Student: Which surface of the target, the ribosomal processing cysteine protease Prp from Tissierella, does this nanobody cover?

Target sequence: MIKIKLFSDSLGNIKSYDIKGHANFAPFGEDIVCAAISVLSQTTLMGLVEVLQLQRNEIFYKIDEDTGYLNVELKNVKNERVLEKTQILLQTFKLGIESIRENYPGNVKIEYRRCDR

Starting nanobody: QVQLQESGGGLVQAGGSLRLSCAASGRTFRIVYMGWFRQAPGKEREFVATVNWKGDSTVYADFVKGRFTLSRDNAKNMVYLQMNSLKPEDTAVYYCGAEVVLLDGTFYGIKIYWGQGTQVTVSS

A model of the two together, with the target as the first chain:
């Protein structure tokens, strides 16, 4: 079971995501889902930092390879146009993980949370 | 593996200057962020200055207040920290940090590497 949390503000902007990876041995089929989620989540992070060129103080992330944990958080993104561009990437990530969940509902759980005020 | 080699630390009087250097070498990789963090005894490691490699933009911690300047040499995968007007509060182990994407197919995503640290001591 891969657990994904999406955190949004009151305007519907996604501000953070975390993934608690499937670090356990898995039956046939879960490896494919784990790989798909890993690529989507890492590519989204790479898009934020390399395509949008976020400053290091505009993003936080934590990676624990042993547990398959990834957390990515937007920080101090004050420019409205930059924030809008981040939402293209983050809403696309949301679409991808939701599409995987539709095809593999027993392997993916998505929690939708409101981030701190 | 990516290796970070630091140099330039030492003992200096308050008001003095030091220049730190760090080179990233090893397997084929691309840098995402590179820069400096520091850790004083009994404190957590804190951000000093980093550059977003692709965007050529630099961010400094508030305590720097124009006293430190980060520069880089893209061809050599190096960063430099020029530290001026040093204060006793700047005494710490300074760590070079690099956040990279490996290009050899062994790992997909961003990995973080640290140097061994270089001691900076500012005496009053």

Tutor: It covers a helix running through S38, Q42, M46 and E50, the stretch from Q53 to N57, a strand carrying Y61, and the loop residue E65. All structures and binding outcomes here are computed, and none comes from an assay. Nanobody numbering is sequential. Replacements are always in the binder, and the residues they touch are the target's.

Student: The first mutant has G to K at position 55 in CDR2 and E to D at position 99 in CDR3. G55 grazes Q53, while E99 salt-bridges R56 and hydrogen-bonds Y61. How does it rank against the start?

Tutor: Above it in predicted binding, so it becomes the running best. K55 rests against Q53, and D99 keeps both polar links while packing on Y61. The shorter acid may fit more snugly, though either replacement could be responsible.

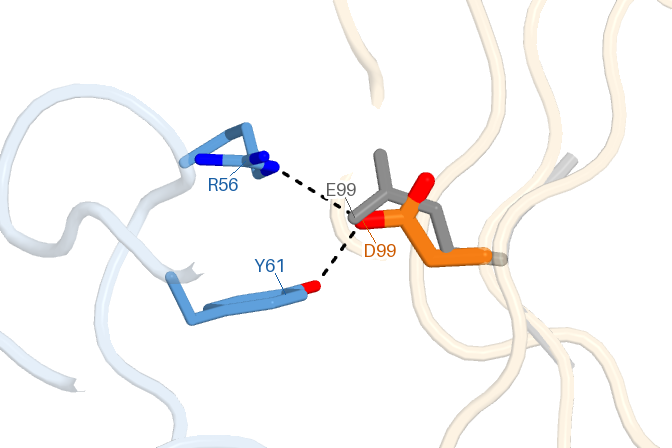
E to D at position 99 beside target R56 and Y61, with the old side chain gray, the new one orange and target residues blue. In every panel, a dashed line is a polar contact in that particular model; the text counts only contacts that most of the models share.

Student: Take S to T at position 57 and I to R at position 110. S57 hydrogen-bonds Q55, and I110 lies against L45, M46, Y61 and I63. Does this gain or lose affinity?

Tutor: It loses a great deal of predicted affinity, and no reliable binding pose emerges. Pushing a charge into that hydrophobic patch is the likely cause, although T57 may contribute.

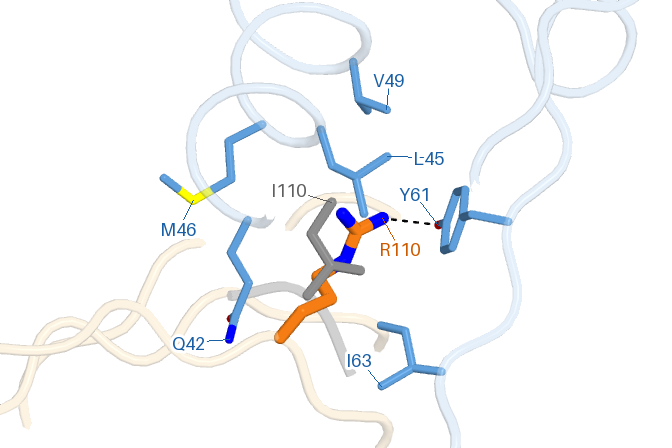
I to R at position 110, with target L45, M46, Y61 and I63.

Student: Tell me whether affinity falls or rises with G to S at position 109, which skims Q42 and M46, plus I to M at position 110, in that hydrophobic patch.

Tutor: It is predicted to rise, and both replacements join the running best. S109 packs on Q42. M110 keeps the backbone hydrogen bond to Q42 and reaches V49 instead of I63. Flexible methionine may follow the patch better, but the credit cannot be divided.

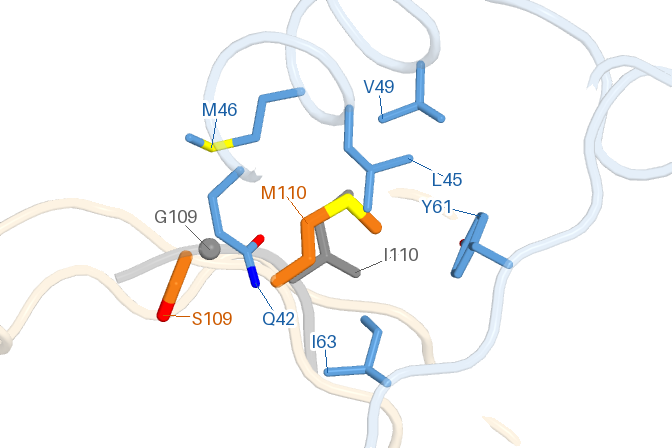
G to S at position 109 and I to M at position 110, with target Q42, L45, M46, V49 and Y61.

Student: Where does T to V at position 50, with V to I at position 101, rank? T50 contacts R56, and V101 contacts M46.

Tutor: About level with the running best in the predictions, so neither is kept. V50 still meets R56, and I101 adds E50. These conservative replacements seem to preserve the existing fit.

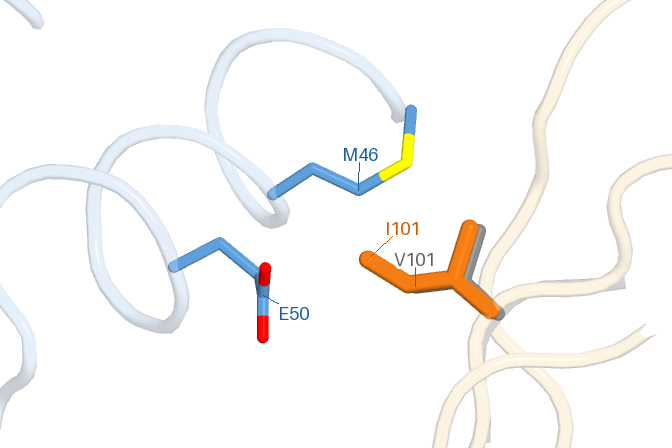
V to I at position 101, with target M46 and E50.

Student: Consider Y to E at position 33 in CDR1 and I to N at position 112. Y33 packs on V49, Q55, R56 and Y61 and hydrogen-bonds the L54 backbone; I112 touches Y61. Is affinity gained or lost?

Tutor: Predicted affinity drops sharply. E33 forms a salt bridge with R56 but gives up the ring's packing, and N112 only brushes I63. A new charge pair apparently cannot repay the lost nonpolar contact.

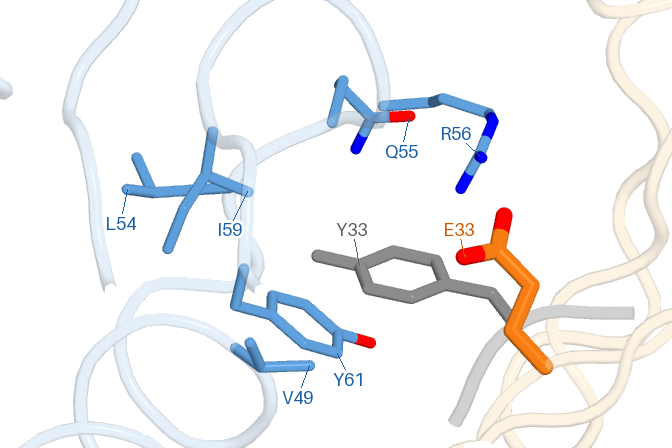
Y to E at position 33, with target V49, L54, R56 and Y61.

Student: And Y to G at position 33 alone, removing that same ring?

Tutor: That too is a large predicted loss. G33 has no lasting contact, and the binder's N52 and K55 lose their hydrogen bonds to the target backbone. Tyrosine probably both anchors the interface and supports CDR2.

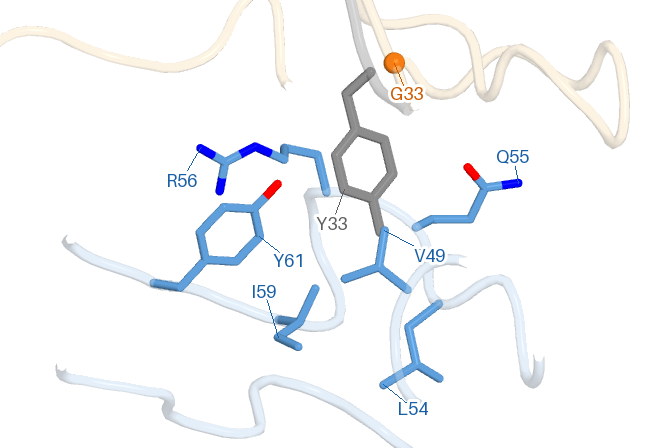
Y to G at position 33, with target V49, L54, R56 and Y61.

Student: How do N to K at position 52 and F to N at position 107 rank together? N52 hydrogen-bonds the backbone of Q53 and L54, and F107 covers S38 and V39.

Tutor: Below the running best in modelled binding. K52 bonds to the V49 backbone instead, N107 makes no stable contact, and the binder's M110 loses its bond to Q42. Removing the phenyl ring may loosen CDR3, though lysine could share the blame.

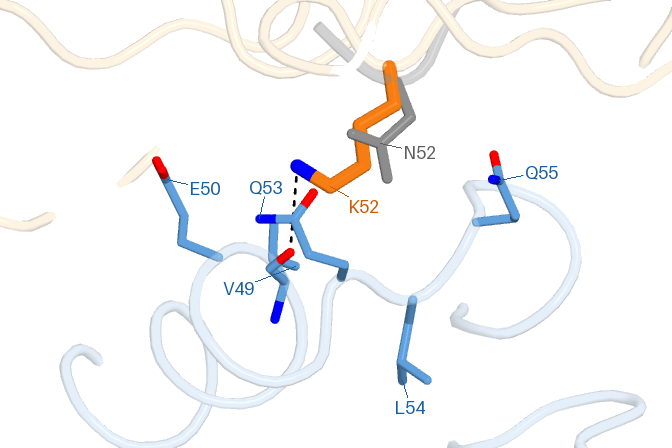
N to K at position 52, with target V49, Q53 and L54.

Student: K111 packs against E65 and forms a salt bridge with it. Does K to F at position 111 gain or lose affinity?

Tutor: It is expected to lose affinity. F111 still leans on E65 but cannot pair with its charge, which probably explains the decline.

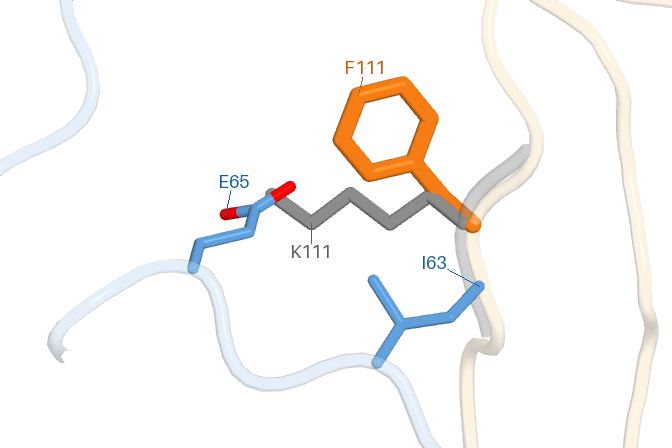
K to F at position 111, with target I63 and E65.

Student: What about D to E at position 99 with S to G at position 109? D99 engages R56 and Y61, and S109 sits against Q42.

Tutor: Predicted affinity falls. E99 retains the salt bridge and hydrogen bond but stops packing on Y61, and G109 hardly reaches Q42. Both restore starting residues, so at least one of the earlier choices seems to matter.

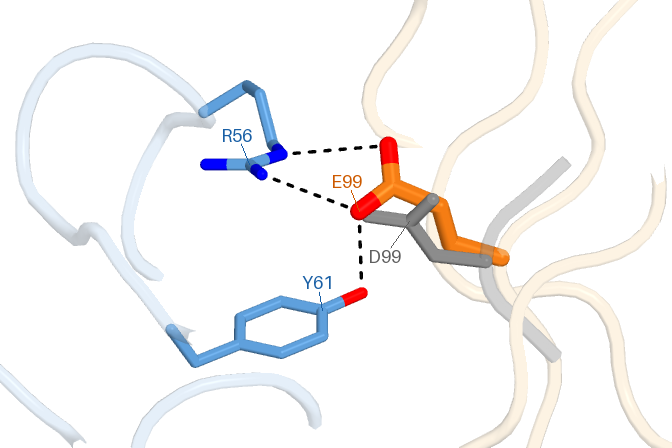
D to E at position 99, with target R56 and Y61.

Student: Rank R to K at position 30 with M to I at position 110. R30 salt-bridges E50, and M110 lies on L45, M46, V49 and Y61.

Tutor: It is predicted to rank below the running best. K30 only grazes E50, and I110 trades V49 for I63. Arginine's longer reach may be needed for the bridge, but this pair cannot establish that.

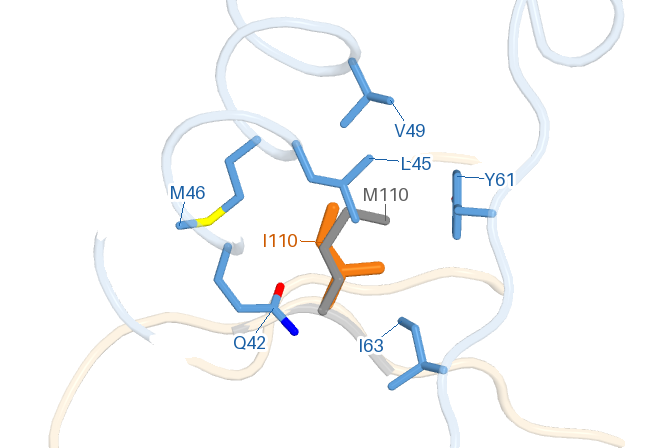
M to I at position 110, with target L45, M46, V49, Y61 and I63.

Student: Is affinity gained or lost with V to S at position 32 and S to R at position 109? V32 packs on V49 and E50, and S109 on Q42.

Tutor: Neither; predicted affinity is roughly conserved, and the running best stays. S32 largely lets go, while R109 keeps Q42 and adds a salt bridge to E65. The effects may cancel, or both may be small.

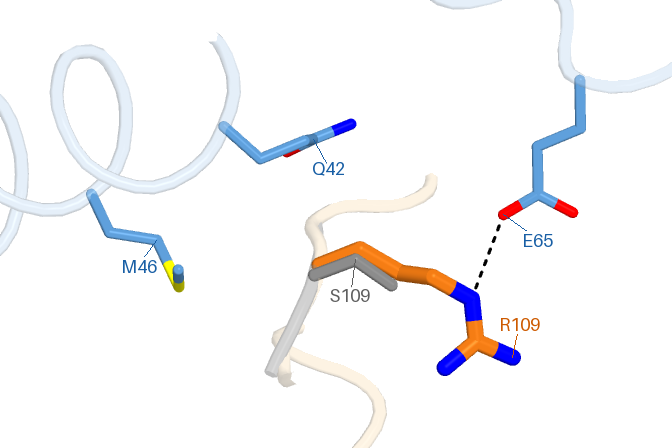
S to R at position 109, with target Q42, M46 and E65.

Student: Does K to I at position 111, replacing the partner of E65, lower or raise affinity?

Tutor: It lowers the computed affinity. I111 scarcely meets E65. With aromatic and aliphatic residues both falling short, the positive charge looks like the useful feature.

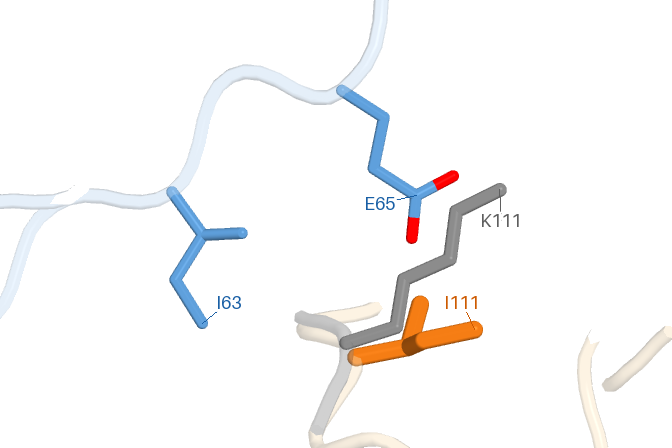
K to I at position 111, with target I63 and E65.

Student: Where does S to G at position 57, with M to I at position 110, stand? S57 bonds to Q55, and M110 occupies the hydrophobic patch.

Tutor: About level in predicted binding, so it is not adopted. G57 loses the hydrogen bond, and I110 again favors I63 over V49. Isoleucine seems tolerable here, which points toward K30 as the trouble in the earlier pair.

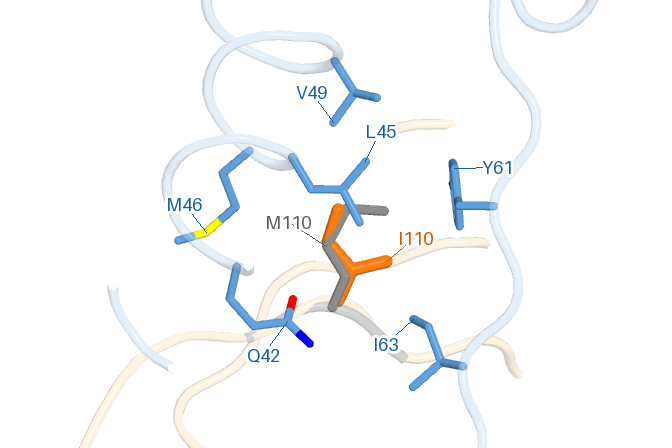
M to I at position 110, with target L45, M46, V49, Y61 and I63.

Student: Take S to G at position 109 and M to E at position 110, changing the residues against Q42 and the hydrophobic patch. Gain or loss?

Tutor: A heavy predicted loss, with no dependable pose. Earlier designs dock with G109, so glutamate is the likelier cause. The patch appears to reject either charge.

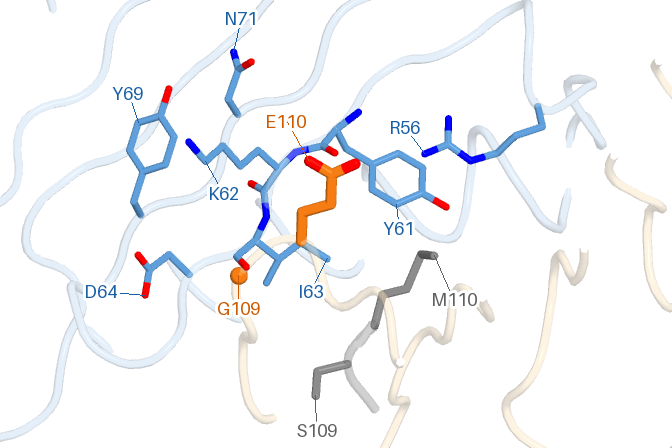
S to G at position 109 and M to E at position 110, laid onto the earlier design's pose, with target R56, Y61, I63 and D64.

Student: Does affinity fall or rise with Y to F at position 108 and S to V at position 109? Y108 packs on M46, and S109 on Q42.

Tutor: It falls steeply in the predictions. F108 still contacts M46, V109 slips from Q42, and the binder's F107 leaves S38. These modest shifts do not explain so large a drop.

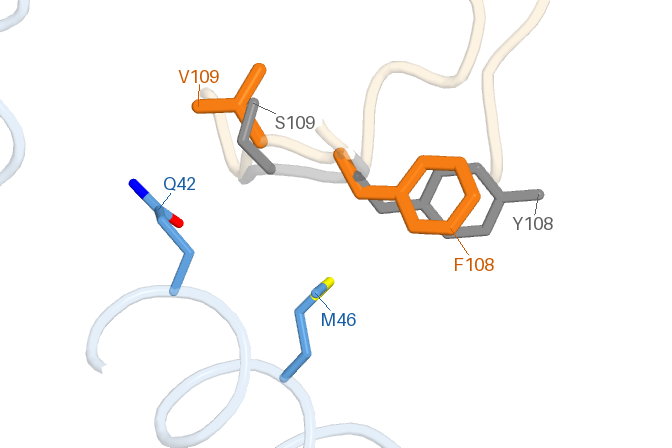
Y to F at position 108 and S to V at position 109, with target Q42 and M46.

Student: How does N to H at position 52 rank? The asparagine bonds to the backbone of Q53 and L54.

Tutor: Above the running best in predicted binding, and it takes over. H52 hydrogen-bonds the V49 backbone and packs on Q53. Lysine makes similar contacts in a mutant that fares worse, so either the compact ring fits better or losing F107 hides a benefit there.

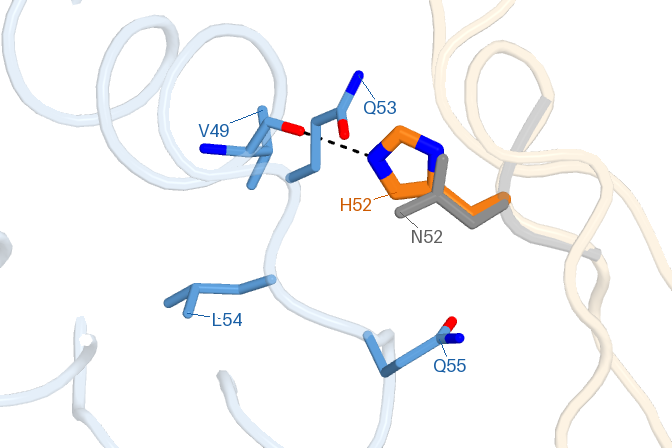
N to H at position 52, with target V49, Q53, L54 and Q55.

Student: Is affinity gained or lost with S to K at position 57 and S to R at position 109? Those serines contact Q55 and Q42, respectively.

Tutor: Neither, as modelled, so both serines stay. K57 packs on Q55 with a backbone hydrogen bond, and R109 again bridges to E65. That bridge may add little because the binder's K111 already pairs with E65.

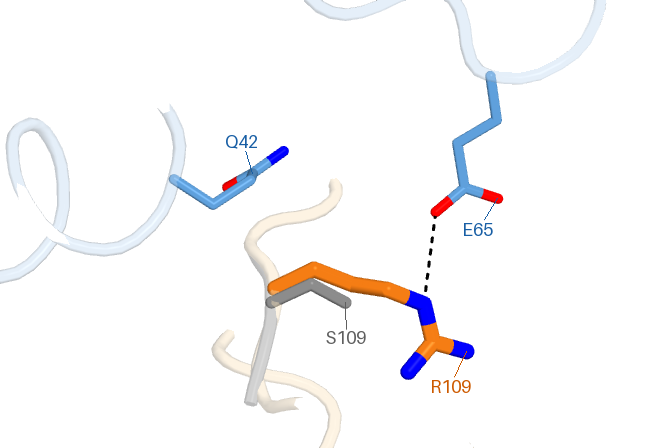
S to R at position 109, with target Q42 and E65.

Student: Does D to N at position 99 lose or gain affinity? The aspartate pairs with R56, and both hydrogen-bonds and packs on Y61.

Tutor: Predicted affinity drops greatly. N99 keeps its Y61 contacts but loses the salt bridge, and the binder's D104 ends up near the like-charged E65. Since the shape hardly changes, the missing charge is probably decisive.

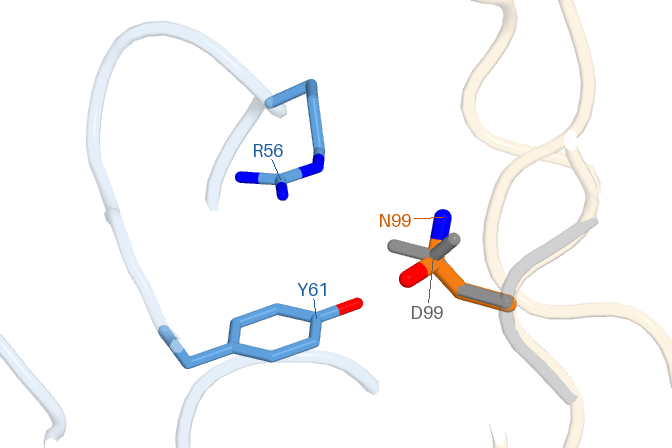
D to N at position 99, with target R56 and Y61.

Student: Which design is best overall?

Tutor: The one carrying H52, K55, D99, S109 and M110. It is predicted to bind far better than the start, with a confidently modelled interface.

Final nanobody: QVQLQESGGGLVQAGGSLRLSCAASGRTFRIVYMGWFRQAPGKEREFVATVHWKKDSTVYADFVKGRFTLSRDNAKNMVYLQMNSLKPEDTAVYYCGADVVLLDGTFYSMKIYWGQGTQVTVSS

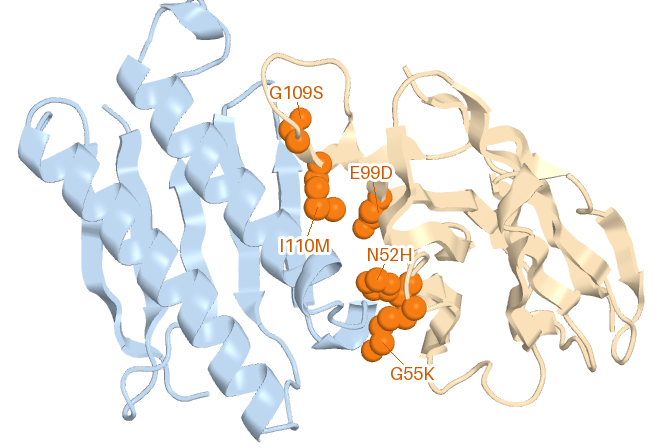
The whole final complex, with the target pale blue, the binder pale orange and side chains that differ from the start as orange spheres.

Student: What does this target want from a binder?

Tutor: The predictions favor tyrosine at binder position 33 against target V49, R56 and Y61, an acid at 99 for R56, and a positive charge at 111 for E65. They favor methionine or isoleucine at 110 for the patch around L45, M46 and Y61, and histidine at 52 beside V49 and Q53. Paired replacements suggest, less firmly, keeping the binder's R30, F107 and Y108, while positions 32, 50, 57 and 101 tolerate some variation. The predictions argue against charge at 110, neutral residues at 99 or 111, and removing the ring at 33, even in exchange for a salt bridge.